Engineer: The target is Protein CEPU-1 from Trichonephila, possibly just one domain of it. The site consists mainly of strands and their neighboring loops.

Target sequence: MYCKKMEHALKRQQNFQVPFFAETASNLTVAEGRTATLPCVVENLGNYRLAWIHKDRHNLLTLHDQVITRNPRISIHHNNYRSWWLEIKDVKLEDSGHYMCQINTAPMISQTRHLEVVGNV

Starting binder: MSEEEEEFIEEFIRLLEKMVEQVEEYLAGMDDSDEDARKKREIIELFREMFILNVEFFKRELEERRRAQ

This is the structural model for those sequences.
Amino acid sequence: MYCKKMEHALKRQQNFQVPFFAETASNLTVAEGRTATLPCVVENLGNYRLAWIHKDRHNLLTLHDQVITRNPRISIHHNNYRSWWLEIKDVKLEDSGHYMCQINTAPMISQTRHLEVVGNV
Amino acid sequence: MSEEEEEFIEEFIRLLEKMVEQVEEYLAGMDDSDEDARKKREIIELFREMFILNVEFFKRELEERRRAQ
Repeated sequence: MYCKKMEHALKRQQNFQVPFFAETASNLTVAEGRTATLPCVVENLGNYRLAWIHKDRHNLLTLHDQVITRNPRISIHHNNYRSWWLEIKDVKLEDSGHYMCQINTAPMISQTRHLEVVGNV
Repeated sequence: MSEEEEEFIEEFIRLLEKMVEQVEEYLAGMDDSDEDARKKREIIELFREMFILNVEFFKRELEERRRAQ
């Protein structure tokens, strides 16, 4: 959908240090009550910031290393600003949906992953 | 541009608009009393600005594509 003009503009702005997602997003299935771990691996993050969004609920979860949501089951972690993961403890059926890992480039880039929470019974 | 692509852009704009609302609400509720709060505010303000810029960017993209039809 985004045209070659946008891609070229991003490359010219940053030369060879444009952030990009190092892995494709795979879907996850997690049993109710367990912990879901949603990864997002980014190269060349630099001074850009990363956000997590629960797309289906239009719910902002984290901004960089800050947990914005009041959901106490959610935490955010990273290793050297490259490997990031959102943790959802004690997952519930309503946690199912699409989670977006987003980088605040101009324009922003994102990677979406589906979480399916399945019942124990 | 296909109807499916247009719907995708529209949904993305709505998502970003909701993100702006939530960031603004969070900022309004923040405690400004210490250094950690100020640093956190700076990060969150950056996101606010970037969400707004992206809303405007995608709205312009949508308008231009519709005009070209």

How does the binder sit there?

Analyst: Two helices make the contacts. On the first, binder F12, L15, M19 and Q22 run from target M108 and M100 across to H58 and L60. On the second, binder I44, F47, M50 and N54 run from target I68 and L63 to the loop spanning N104 to M108. These structures come from a model, and every effect on binding is predicted from them rather than measured.

Engineer: With the starting binder as the current lead, what does F8M+F12Y+I43L+N54A do?

Analyst: Binder F8 has no lasting contact, F12 rests on target M100 and M108, I43 grazes the region around target L63, and N54 hydrogen-bonds to the backbone of target M108. Predicted binding is about unchanged, so the mutant is not kept. Y12 trades target M108 for a hydrogen bond to Q102, and L43 settles against target R49, H64 and Q66. A54 loses the backbone bond, and binder L16 leaves target M108. Gains and losses may cancel.

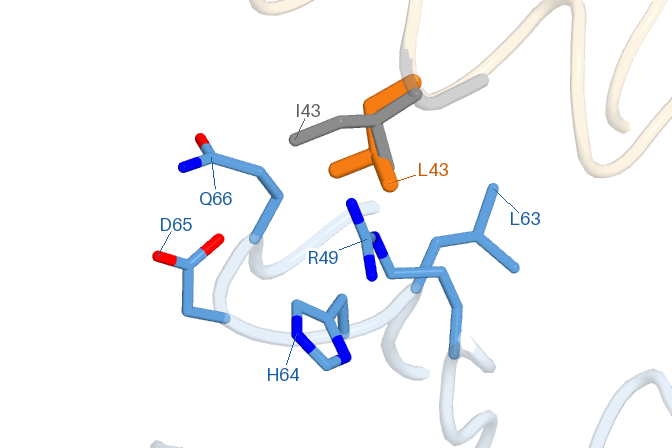
Binder replacement I43L is shown with the old side chain gray, the new one orange, and target R49, L63, H64, D65 and Q66 blue. Throughout, dashed lines are the polar contacts of just the one model drawn; some don't hold up in repeat predictions, and the text doesn't count them.

Engineer: What about Q22L?

Analyst: Binder Q22 lies against target L60 and hydrogen-bonds to the backbone of H58 and L60. The replacement is predicted to impair binding severely. Leucine only brushes that stretch and has no side-chain amide to pair with it, which suggests those bonds anchor the first helix.

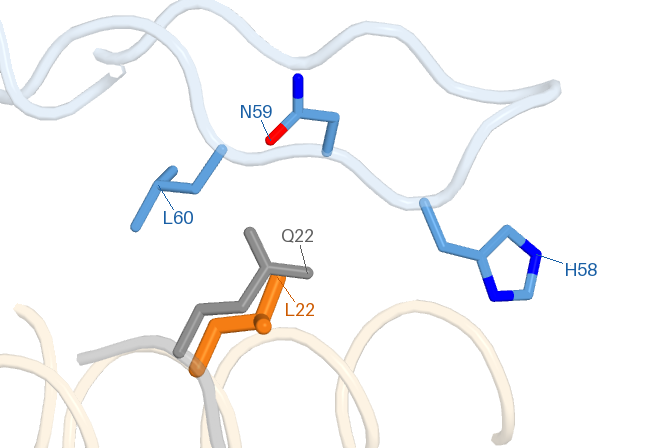
Binder Q22L appears beside target H58, N59 and L60.

Engineer: And L16F+K40H+F47L+F57Y?

Analyst: Binder L16 touches target M108, K40 touches target Q66, and F57 touches target P107, while F47 spreads over target R49, L50, A51, L63 and N104. This mutant is expected to impair binding greatly. No reliable bound arrangement emerges. Losing the broad ring of F47 is a plausible cause, but its effect cannot be separated from the others.

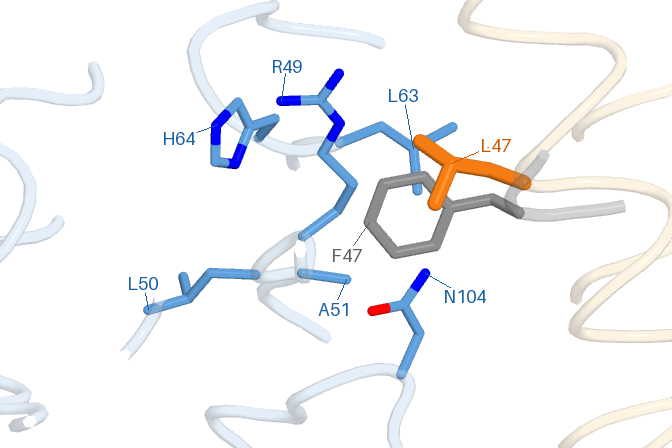
Binder F47L is drawn with target R49, L50, A51, L63, H64 and N104.

Engineer: How does L15D+Q22L+F51M+F57V fare?

Analyst: Binder L15 lies against target K55, H58 and M100, and F51 against target L63 and M108. Q22 makes its backbone bonds, and F57 meets target P107. Modelled binding is badly impaired, and the binder's placement is too uncertain to read contacts from. Q22L could be enough to explain this, so it says little about the other replacements.

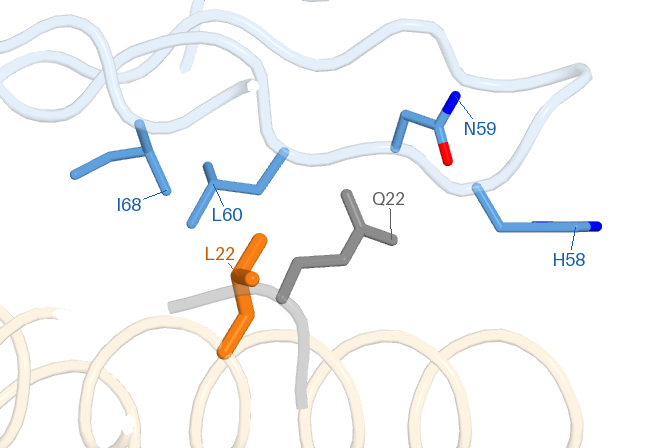
Target H58, N59, L60 and I68 are shown around binder Q22L.

Engineer: Does E5R change anything?

Analyst: Binder E5, early in the first helix, makes no sustained contact with the target. The prediction is essentially unchanged, and the current lead stays. Arginine finds no partner either, probably why reversing the charge matters so little.

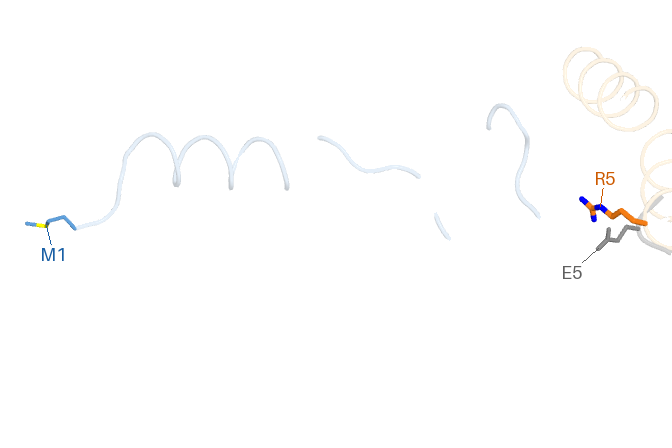
Binder E5R is pictured with target M1.

Engineer: What happens with I44F+M50W+N54V+F58V?

Analyst: All sit on the second helix. Binder I44 contacts target L63 and I68, M50 contacts target N104, N54 bonds to target M108, and F58 skims target P107. A large impairment of binding is predicted, with no trustworthy model of the complex. The bigger side chains at 44 and 50 might crowd the interface, though no single replacement can be blamed.

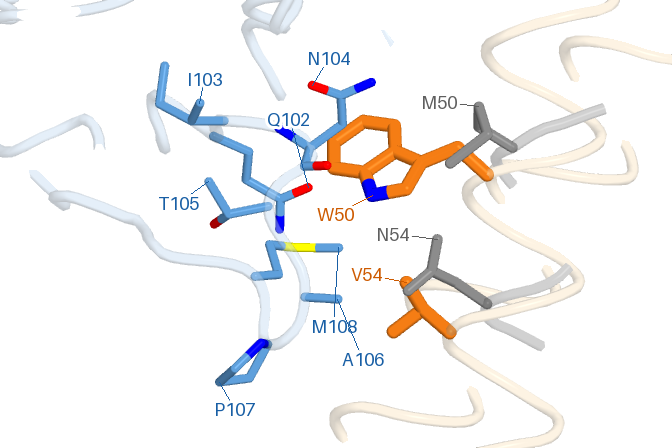
Binder M50W and N54V are shown along target Q102 through M108.

Engineer: And F58I by itself?

Analyst: Binder F58 has only that glancing contact with target P107. The replacement is predicted to impair binding. I58 has no stable contact, binder F57 loses target P107, and binder L15 loses target M100. A large aromatic side chain here may help hold other binder residues in position.

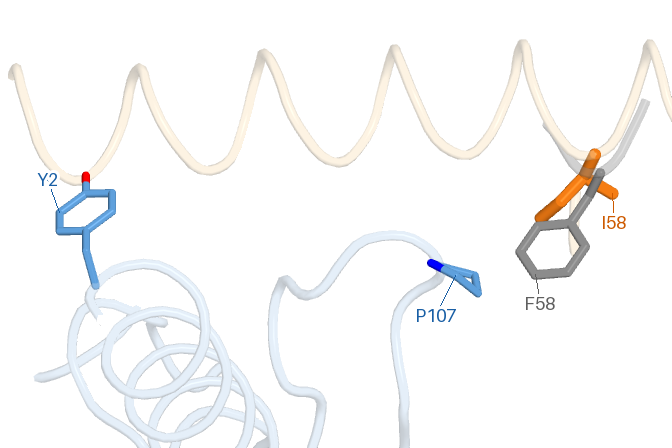
Binder F58I appears with target Y2 and P107.

Engineer: What does Y26G+F51L+F57L+E61H give?

Analyst: Binder Y26 leans on target I68, F51 on target L63 and M108, and F57 on target P107, while E61 has no regular partner. Computed binding is heavily impaired, and the new contacts cannot be assigned with confidence. Glycine removes a ring and tends to destabilize helices, so Y26G is a suspect, but the others may contribute.

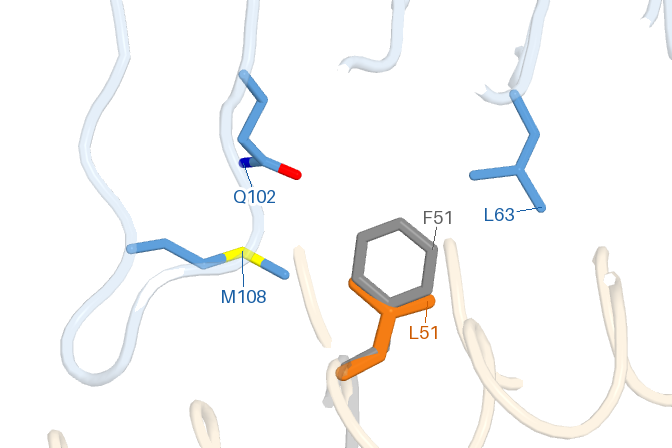
Binder F51L is drawn near target L63, Q102 and M108.

Engineer: How about F58W?

Analyst: The starting point is again binder F58 at the edge of target P107. Predicted binding holds about level, and F58 is retained. Tryptophan makes no persistent target contact, and binder L16 slips off target M108. Since tryptophan is tolerated and isoleucine is not, aromatic bulk seems to play a supporting role here.

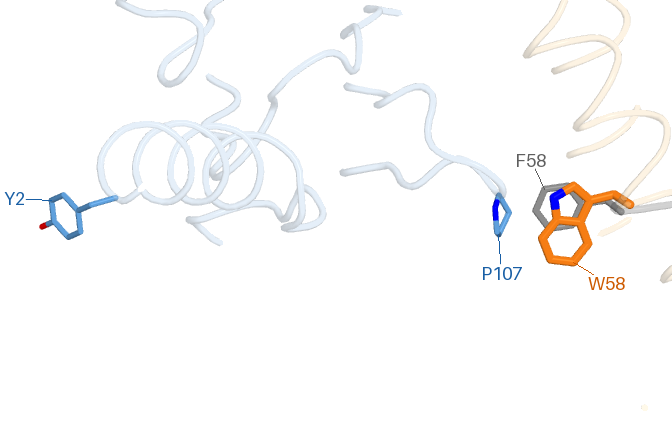
Target Y2 and P107 are shown with binder F58W.

Engineer: What about I9K+F12W+F47Y+N54Y?

Analyst: Binder I9 has no steady partner, F12 covers target M100 and M108, F47 covers the patch around target A51 and L63, and N54 bonds to target M108. The mutant is predicted to impair binding sharply. K9 stays unengaged and W12 keeps the same partners. Y47 hydrogen-bonds to the target backbone at R49 and L50, and Y54 does so at T105 and M108. However, binder Q22 swaps its bond to target H58 for one to N59, binder M19 loses target H58, and binder L15 loses target M100. The larger rings may displace the first helix, costing more than the new bonds return.

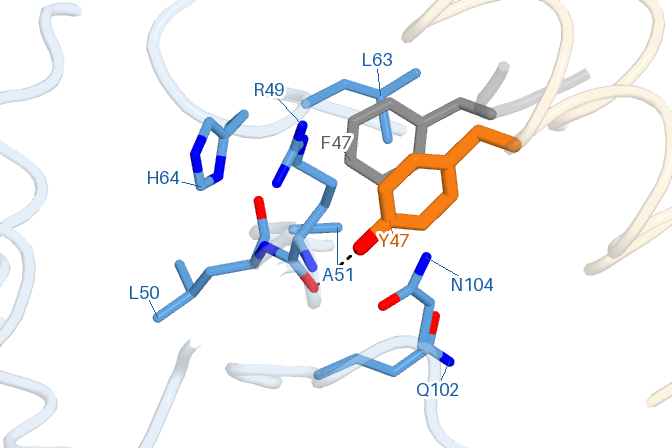
Binder F47Y is shown among target R49, L50, A51, L63 and N104.

Engineer: What does I44V do?

Analyst: Binder I44 sits against target L63 and I68. The replacement is predicted to improve binding, and this mutant becomes the current lead. Valine keeps target L63 and gives up I68, while binder I43 now rests on L63 too. A smaller hydrophobic side chain may let the helix seat more snugly.

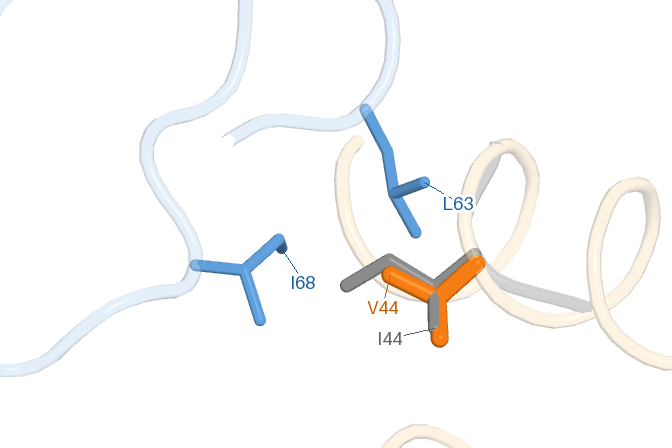
Binder I44V is shown with target L63 and I68, with the old binder overlaid on the new pose.

Engineer: And V44N from there?

Analyst: Binder V44 touches target L63. Expected binding is greatly impaired, with no dependable placement of the binder. Asparagine is similar in size but polar, so it probably suits the neighboring leucine poorly.

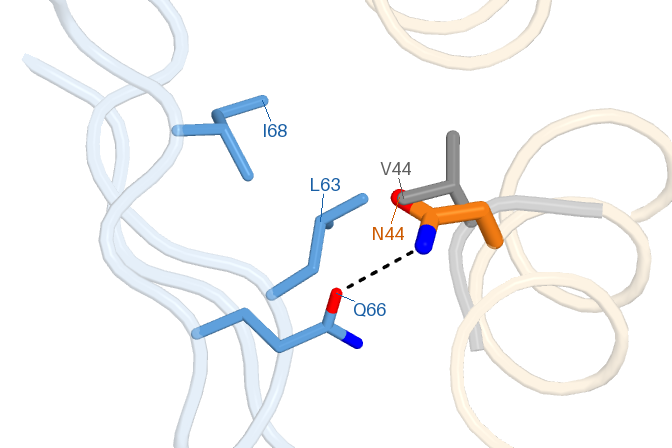
Binder V44N appears beside target L63, Q66 and I68.

Engineer: How does M50N fare?

Analyst: Binder M50 lies on target N104. Predicted binding improves, so the current lead now carries I44V+M50N. Asparagine keeps that contact and adds hydrogen bonds to the backbone of target N104 and T105. Its amide likely suits this loop because it can pair with exposed backbone groups far better than methionine can.

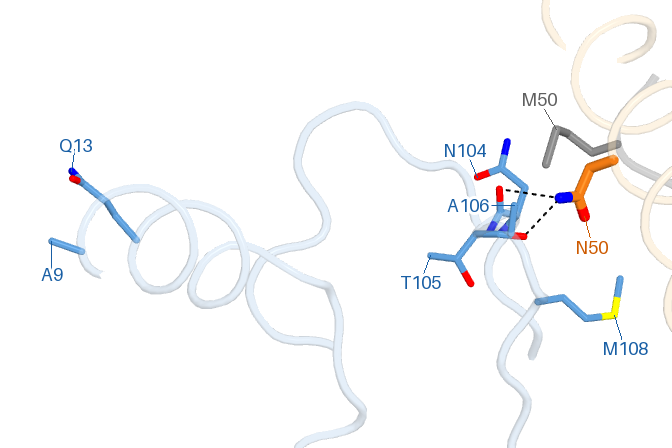
Binder M50N is drawn with target residues including N104, T105, A106 and M108.

Engineer: What about K18D?

Analyst: Binder K18, on the first helix, rests against target H58. No real change in binding is predicted, and K18 stays. Aspartate keeps the contact and adds a hydrogen bond to the histidine, perhaps one worth little more than the bonds to water it replaces.

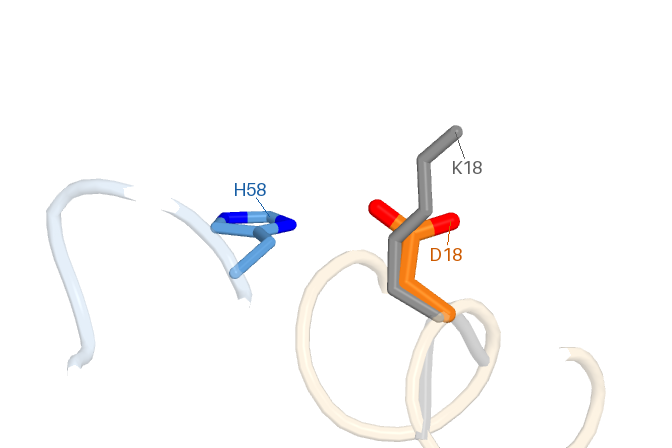
Binder K18D is pictured beside target H58.

Engineer: And F12M+R14A+I43L+F57L?

Analyst: Binder F12 contacts target M100 and M108, I43 contacts target L63, and F57 contacts target P107, while R14 has no lasting contact. The set is predicted to improve binding, and all of it enters the current lead. M12 and L57 keep their predecessors' partners, A14 stays unengaged, and L43 extends to target R49, H64 and Q66. Binder N50 gains a hydrogen bond to target Q102, while binder F51 loses target M108. The wider reach of L43 may help, but I43L also occurs in the neutral first mutant, so credit belongs to the combination.

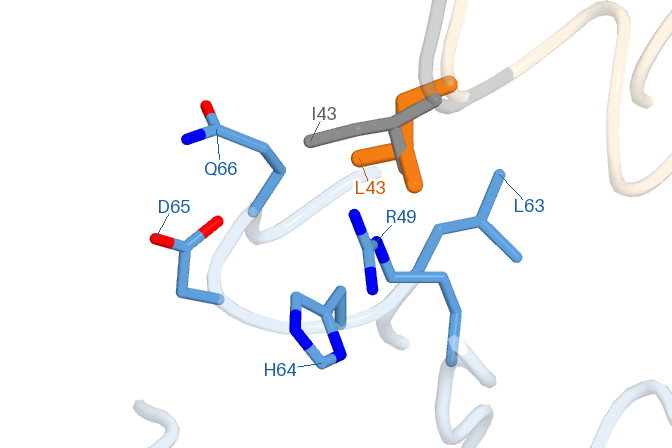
Binder I43L is shown with target R49, L63, H64, D65 and Q66.

Engineer: What does N50V do?

Analyst: Binder N50 now hydrogen-bonds to target Q102 and the backbone of N104 and T105. The prediction is impaired binding, so N50 remains. Valine still touches target N104 but makes none of those bonds, supporting the idea that the amide matters more than small size.

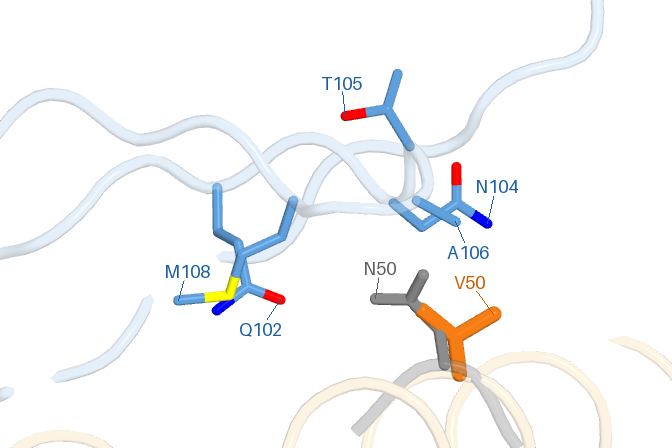
Binder N50V appears with target Q102, N104, T105, A106 and M108.

Engineer: How does K18D behave in this background?

Analyst: Binder K18 still lies on target H58. Computed binding is again about the same, and the replacement is left out. The hydrogen bond to the histidine reappears, apparently with no net benefit.

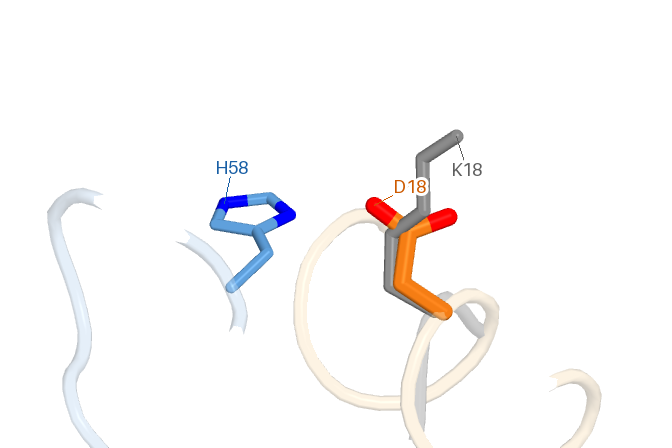
Target H58 is drawn next to binder K18D.

Engineer: Which design comes out best overall?

Analyst: The current lead, F12M+R14A+I43L+I44V+M50N+F57L. It is predicted to bind far better than the starting binder, and its interface is modelled with confidence.

Its sequence is: MSEEEEEFIEEMIALLEKMVEQVEEYLAGMDDSDEDARKKRELVELFRENFILNVELFKRELEERRRAQ

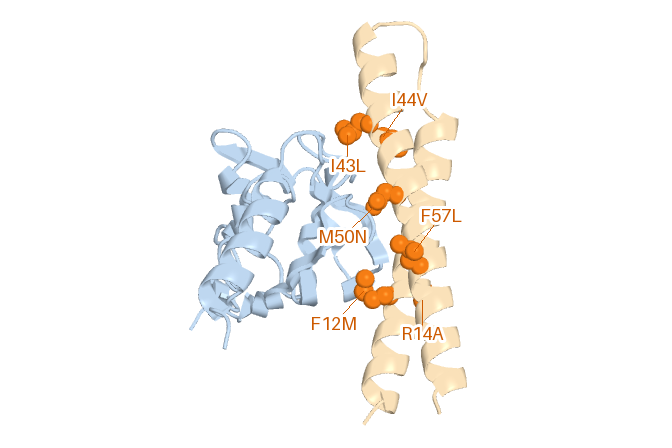
The whole final complex shows the target in pale blue and the binder in pale orange, with side chains that differ from the start as orange spheres.

Engineer: So what does this target want from a binder?

Analyst: The predictions favor a hydrophobic center flanked by amides that reach the target's backbone. Binder Q22 pairs with target H58 and L60, and binder N50 with target N104 and T105. Binder N54 bonds similarly to target M108, though its necessity is less clear.

In the center, they favor small, nonpolar V44 against target L63, which binder L43 and F47 also contact. Binder L15, M19 and F51 cover target I53, M12 covers target M100 and M108, and L57 meets target P107, although none of these is tested alone. An aromatic residue at binder 58 appears to provide support.

They argue against replacing the amides at binder 22 or 50 with nonpolar groups, putting a polar residue at 44, or enlarging several interface residues at once. Charge reversals at binder 5 and 18 make little difference, and an added hydrogen bond does not by itself ensure better predicted binding.